# Fitting a nanobody to a Streptomyces MarR regulator

A largely helical protein surface that mixes aromatic and aliphatic side chains with acidic ones poses a double problem. A binder has to cover the nonpolar groups closely while leaving nearby charges with either water or a polar partner. The target here, a MarR family transcriptional regulator from Streptomyces, presents such a site.

Target sequence: MTLNADEHALLRLIAQSPEPVAASDFFHTIRPANFERSAAEEDPRRVAWQEKQFGLYKAMIDLHDAGLIRIVHPANGERPDLMEATEAGHAALN

Starting nanobody: EVQLLESGGGEVQPGGSLRLSCAASGFTLKYYAMSWYRQAPGKQREWVSTIGVFGFTKYAESVKGRFTISRDNAKNTLYLQMSSLRAEDTAVYYCATDDRYLAGSLYGIGKLYWGQGTLVTVKP

Co-folded model of the target and the binder:
């Protein structure tokens, strides 16, 4: 499987973590916001950023479906799924 | 064009069962947390159930043990299996995307899509 840039960045950050982590904690790091919090919902920069955040969310799901990350602690309504890289996930980074 | 289309509503006797379907088109369902809502005549819309992208499920207290949410990502379809139906379950049922799960730490980012609704009537 060839990883796109978002998948690669997300997998690397998860794999570097010594403990299971929420993948969503890295989304802002990978694709930071570039608009005011007060910006209108239809502001083009806000919309573009939301599309990038959805792209990262899709990358997380696709990494999981590919067996490169796995859920260690399932979501409980107060915190998200906590996950780690699999052996295949570590190998895909080399 | 994005669409959510509910089906499977109808009339049923008390204690009966129905299975609602919500077919998604224009987007890939597996990437979204999904919810069912319902609105009885003269009442406010109420949340019924949510399913997360990795299969986490939650239910309103009023339907626990009677309703089961599920999805079939290969068919791009969300389901609500309803059993032990009661008169108070009479309502129009809607499926929707639910960005609260998506947004764990990013609440409010997701785009909300709503279906048109399907009527469930439980006869007196």
């Amino acid at each position: 499987m060839t990883l796109n840039a978002d998948e690669h960045a997300l997998l690397r950050l998860i794999a570097q973590s010594p403990e299971p982590v929420a993948a969503s904690d890295f989304f802002h790091t990978i694709r930071p916001a570039n608009f005011e919090r007060s910006a209108a919902e239809e502001d083009p920069r806000r919309v573009a950023w939301q599309e990038k955040q959805f792209g990262l969310y899709k990358a997380m799901i696709d990494l999981h479906d590919a067996g490169l990350i796995r859920i260690v602690h399932p979501a409980n309504g107060e915190r998200p799924d906590l996950m780690e890289a699999t052996e295949a996930g570590h190998a895909a980074l080399n | 064009e994005v669409q959510l289309l509910e089906s499977g509503g109808g009339e049923v006797q008390p204690g009966g069962s129905l299975r609602l379907s919500c077919a998604a088109s224009g987007f890939t369902l597996k990437y979204y947390a999904m919810s069912w809502y319902r609105q009885a005549p003269g009442k406010q819309r109420e949340w019924v159930s949510t399913i997360g992208v990795f299969g986490f499920t939650k239910y309103a207290e009023s339907v626990k043990g009677r309703f089961t949410i599920s999805r079939d990502n290969a068919k791009n379809t969300l389901y609500l299996q309803m059993s032990s139906l009661r008169a108070e379950d009479t309502a129009v049922y809607y499926c929707a995307t639910d960005d609260r799960y998506l947004a764990g730490s990013l609440y409010g980012i997701g785009k909300l899509y709503w279906g048109q609704g399907t009527l469930v009537t439980v006869k007196p």

All structures and binding effects described here are computed, and none has been measured. Residues are numbered sequentially along each chain, without an antibody numbering scheme.

In the starting model, the nanobody's CDR1 loop meets target D62 and D65, CDR2 lies against the patch around target I61 and I71, and CDR3 reaches target F27, W49 and Y57. Each trial modifies the best design so far, called the template, and is compared with it.

## Trial 1: Y31N+G108N

Y31N+G108N comes out far behind in the prediction. In the template, Y31 of CDR1 rests against target K58, I61 and D62 and hydrogen-bonds to D62, while G108 of CDR3 grazes target Q50. Asparagine probably cannot match tyrosine's reach, but the variant has no reliable pose and the two changes cannot be separated.

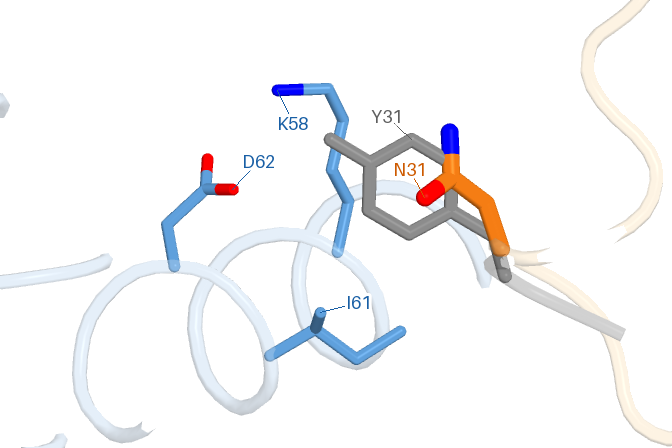
Y31N beside target K58, I61 and D62, with the old side chain in gray, the new one in orange and target residues in blue. Throughout, dashed lines are the polar contacts of just the one model drawn; the discussion ignores those that don't recur across predictions.

## Trial 2: Y31F

Y31F is predicted to weaken binding. Phenylalanine keeps the ring and removes only the hydroxyl, the group suited to hydrogen bonding with target D62. The variant cannot be placed with confidence, but the result suggests that the polar tip matters.

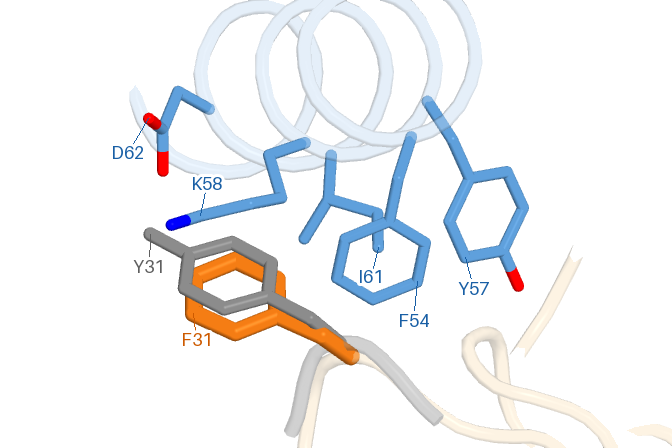
Y31F with target F54, Y57, K58, I61 and D62.

## Trial 3: F54L+L102I

F54L+L102I gives a large predicted loss. Binder F54, in CDR2, nestles among target M60, I61, H64, I71, D81 and M83, and L102 of CDR3 leans on target Y57. Both replacements remain hydrophobic, so size or shape may be the issue, although no dependable pose shows which change is responsible.

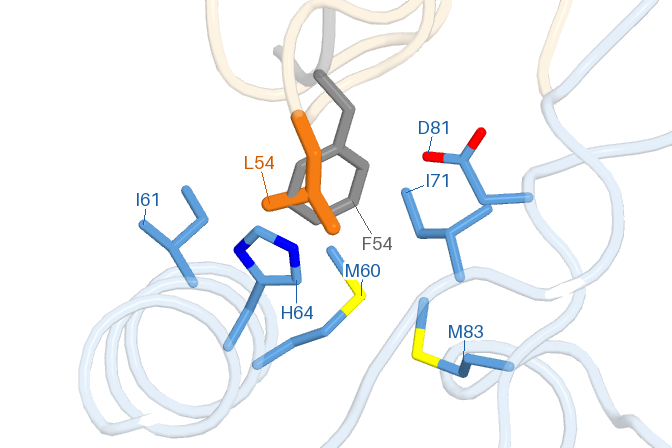
Binder F54L among target M60, I61, H64, I71, D81 and M83.

## Trial 4: Y31T

The calculation disfavors Y31T. Threonine retains a hydroxyl, but on a short, branched side chain that is unlikely both to cover target K58 and I61 and to reach D62. The pose is uncertain, yet together with Y31F this implies that the position uses both ring and hydroxyl.

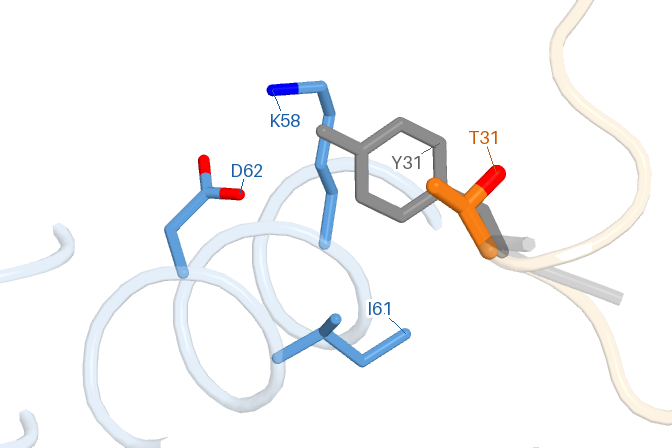
Y31T next to target K58, I61 and D62.

## Trial 5: Y101F+I109S

Y101F+I109S is predicted to weaken binding greatly. In CDR3, Y101 gives up the hydroxyl that can bond to target D81, and I109 gives up the hydrocarbon bulk that lies against target W49, Q50 and Q53. Either could be costly, and the model settles on no trustworthy arrangement.

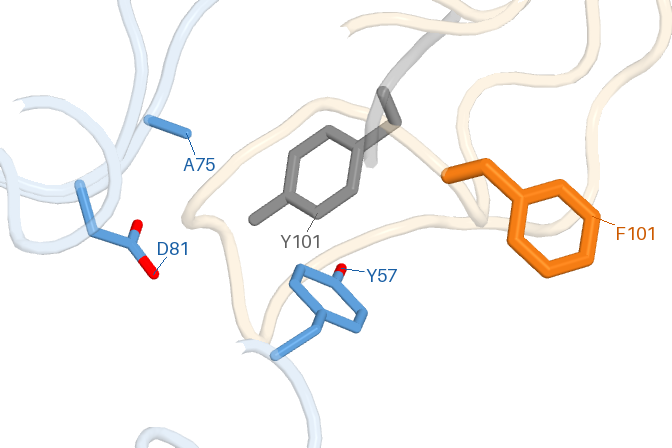
Y101F near target Y57, A75 and D81.

## Trial 6: F56K+G108L

F56K+G108L comes out about level in the prediction, and the template stays. F56 of CDR2 covers target A75 and G77, whereas neither the new lysine nor the new leucine holds a steady contact. The binder shifts, and its I109 leaves target W49. The contacts do not explain why so little changes, though they hint that the F56 ring is dispensable.

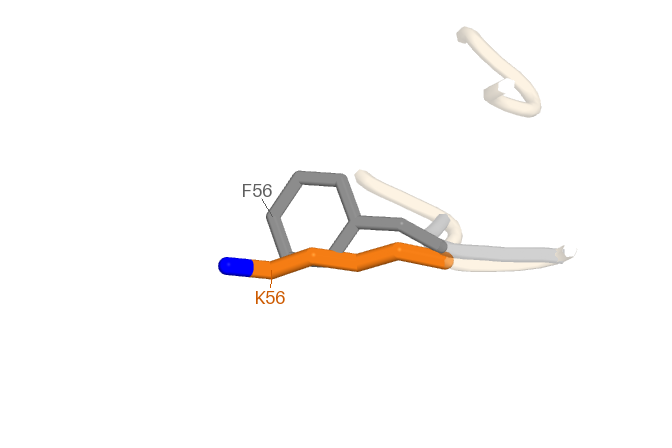
F56K, with the old binder laid onto the new pose and no target residue near enough to draw.

## Trial 7: I109S

I109S alone brings a predicted loss. Where isoleucine spans target W49, Q50 and Q53, the small, polar serine only brushes Q50, so lost packing is a plausible cause in this template. The setback is smaller than in trial 5, suggesting that Y101F adds a cost there.

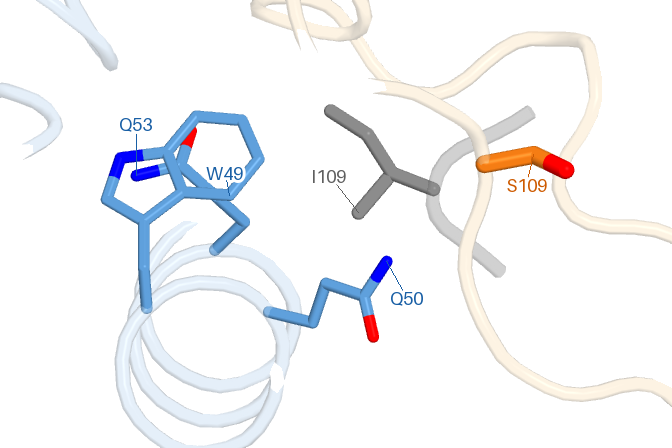
I109S facing target W49, Q50 and Q53.

## Trial 8: I109G

I109G falls behind in the prediction. Glycine offers no side chain to target W49, Q50 and Q53 and may also loosen CDR3. No reliable pose emerges, but the result agrees with serine's: a very small residue seems a poor fit here.

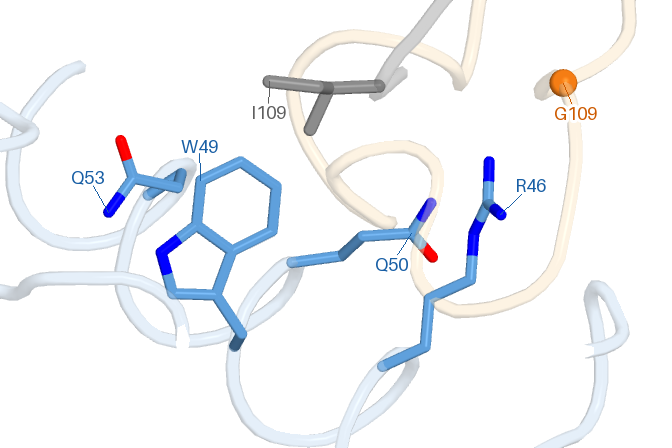
I109G laid onto the earlier design's pose, with target R46, W49, Q50 and Q53.

## Trial 9: Y31T+Y101D

Y31T+Y101D is strongly disfavored by the calculation. It replaces the tyrosines that hydrogen-bond to target D62 and D81. The loss exceeds that of Y31T alone, perhaps because the new aspartate brings negative charge near target D81. Without a secure pose, that repulsion remains an inference.

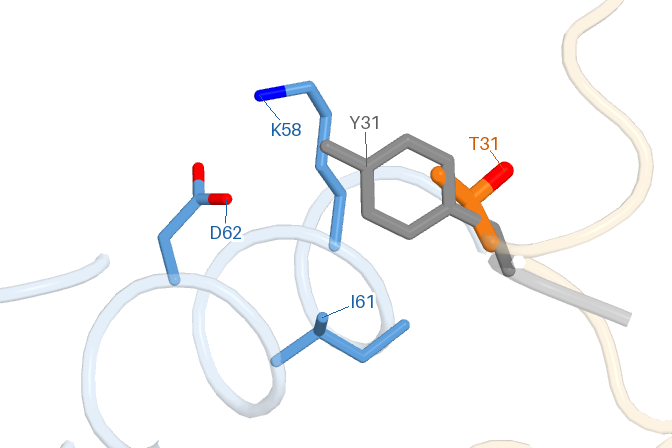
Y31T alongside target K58, I61 and D62.

## Trial 10: Y32V+G108Q

A predicted loss follows from Y32V+G108Q. Y32 of CDR1 meets the ring of target F54, which the shorter valine may fail to reach. Glutamine adds bulk where binder G108 only skims target Q50. The variant's placement is uncertain, and neither change is tested alone.

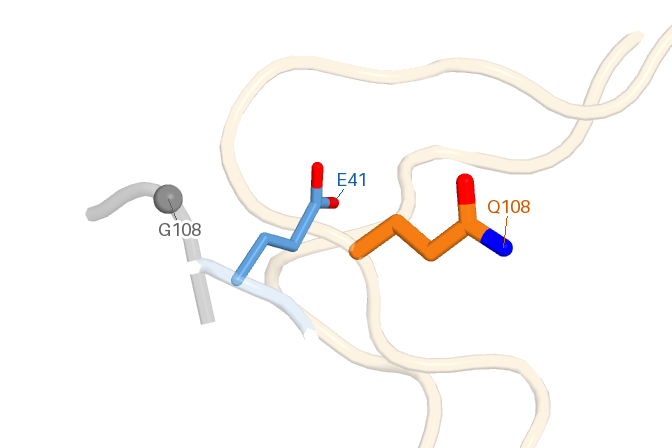
G108Q laid onto the earlier design's pose, with target E41.

## Trial 11: F54I+K58Q

F54I+K58Q lands far behind in the prediction. Binder K58, in CDR2, hardly touches target G77, whereas binder F54 fills the patch around target M60, I61 and I71. No firm pose is available, but as in trial 3, a large loss accompanies trading this flat ring for an aliphatic side chain.

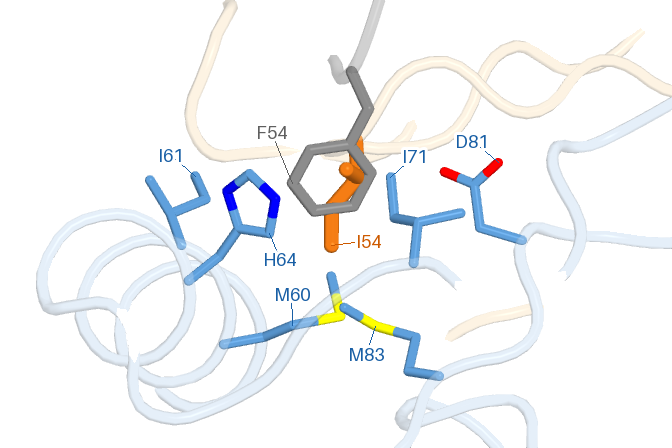
Binder F54I among target M60, I61, H64, I71, D81 and M83.

## Trial 12: K30R+I109E

K30R+I109E is predicted to strengthen binding and becomes the template. K30 of CDR1 forms salt bridges with target D62 and D65. Arginine, longer and tipped with a flat guanidinium group, keeps the D65 bridge and also lies against target I61.

The pose shifts, and E109 has no steady contact to replace isoleucine's packing. The arginine may outweigh that loss, but the paired result cannot assign credit. It does show that a design can advance without packing at binder position 109.

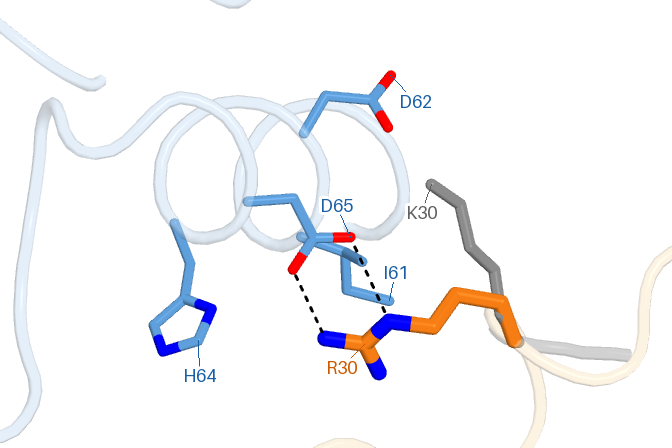
K30R with target I61, D62, H64 and D65.

## Trial 13: R30M+L102Y

R30M+L102Y produces a large predicted loss. Neutral methionine cannot keep the salt bridge to target D65. Binder L102 sits against target F54 and Y57 in this template, where a bulkier tyrosine may not fit. Both explanations are tentative, since the variant lacks a convincing pose.

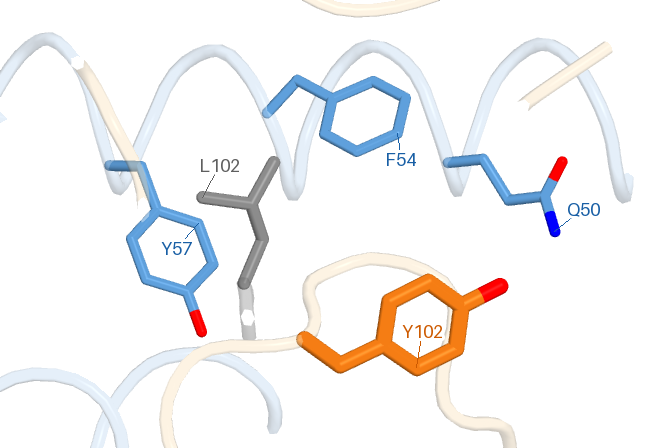
L102Y beside target Q50, F54 and Y57.

## Trial 14: F54L+F56Y

The calculation strongly disfavors F54L+F56Y. Leucine still touches target M60, I61, H64 and I71 but no longer reaches D81 or M83. Binder position 56 moves from target A75, N76 and G77 to I71 and P74.

As the pose shifts, binder Y31, W47 and V53 pick up target Y57, G77 and M60, respectively. However, R30 loses its salt bridge to target D65, and Y31 loses both its hydrogen bond and its packing with target D62. Changes in CDR2 thus appear to unseat CDR1, and the new contacts do not compensate.

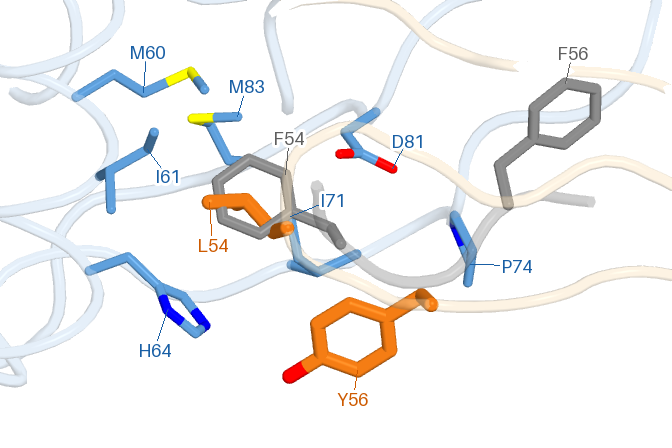
Binder F54L+F56Y with target M60, I61, H64, I71, P74, D81 and M83.

## Trial 15: G108K+E109I

G108K+E109I comes out ahead in the prediction and is carried forward with R30. The pose shifts, and the restored isoleucine rests on target Q53, where glutamate had no stable partner. K108, like the glycine before it, only grazes target Q50. Renewed packing may help, as may a more positive loop facing an acidic target, but the effects are not separated.

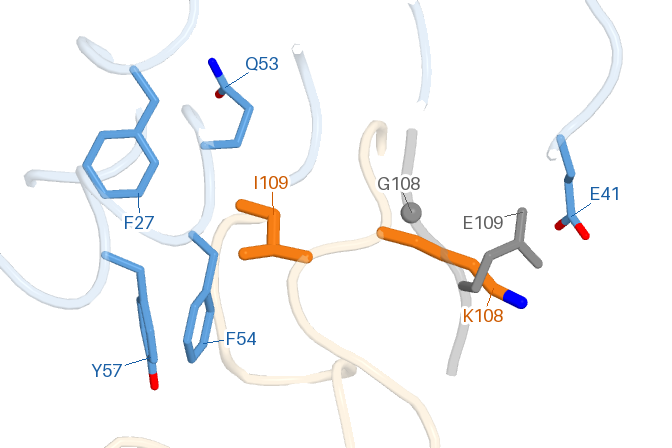
G108K+E109I, with the old binder laid onto the new pose, near target F27, E41, Q53, F54 and Y57.

## Trial 16: G110I

G110I yields a predicted gain and joins the template. Glycine in this CDR3 position scarcely reaches target F54, while isoleucine presses against both target F54 and Y57. Covering those rings with a nonpolar side chain is a likely source of the benefit.

The surroundings adjust as well. Binder L106 gains contact with target F27 and Y57, and Y101 with target G77, while binder F54 releases target M83 and Y107 leaves target W49.

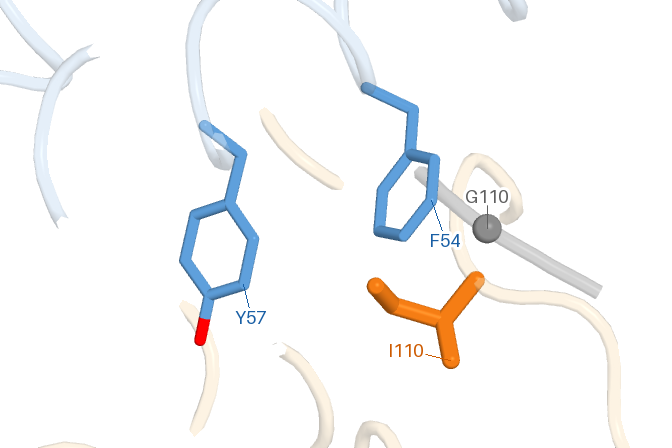
G110I against target F54 and Y57.

## Trial 17: Y31N+L106I

Y31N+L106I is predicted to weaken binding sharply. N31 retains contact with target K58 but loses I61 and D62, including the hydrogen bond. L106 lies across target S24, F27 and Y57, whereas isoleucine, branched closer to the backbone, merely brushes target R37.

Binder I110 also loses target F54. In exchange, binder F54 regains target M83, and A103 touches target P80 and forms a backbone hydrogen bond to target S24, apparently too little to offset the losses.

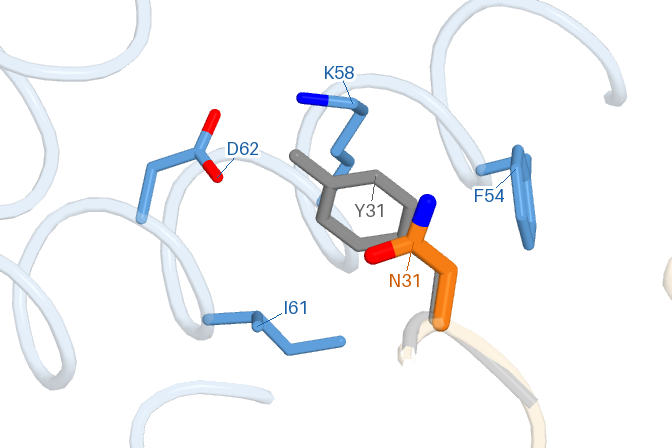
Y31N with target F54, K58, I61 and D62.

## The resulting design

The best design is the template from trial 16. It differs from the start by K30R+G108K+G110I and comes out far ahead of it in the prediction, with a confidently modelled interface.

Final nanobody: EVQLLESGGGEVQPGGSLRLSCAASGFTLRYYAMSWYRQAPGKQREWVSTIGVFGFTKYAESVKGRFTISRDNAKNTLYLQMSSLRAEDTAVYYCATDDRYLAGSLYKIIKLYWGQGTLVTVKP

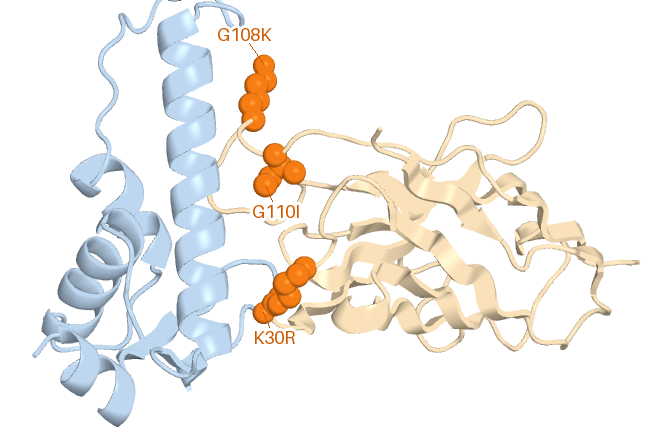
The whole final complex, with the target in pale blue, the binder in pale orange and side chains that differ from the start as orange spheres.

## What this target wants from a binder

In CDR1, the predictions favor partners for the target's acidic residues that also offer packing surface. R30 pairs with target D65 while touching I61, and Y31 covers target K58 and I61 while bonding to D62. The case for tyrosine is especially direct, since phenylalanine and threonine each fall behind as single changes. Nearby, Y32 meets target F54.

In CDR2, they favor phenylalanine at position 54, set against target M60, I61, H64, I71 and D81, with V53 on target Y57 and I61. Every aliphatic replacement tried at binder position 54 accompanies a large predicted loss, although always alongside another change. Position 56 appears more tolerant.

In CDR3, they favor aliphatic side chains on the target's aromatic surface: L106 on target F27 and Y57, I109 on target Q50, Q53 and F54, and I110 on target F54 and Y57. Of the retained changes, only G110I shows its benefit in isolation. K108 forms a salt bridge with target E41 in the final model, but its own contribution is untested.

The predictions argue against removing the ring or hydroxyl of binder Y31 and against shrinking I109 to serine or glycine. Paired changes add weaker warnings against losing the positive charge at binder position 30, placing an acid near target D81, and treating leucine and isoleucine as interchangeable.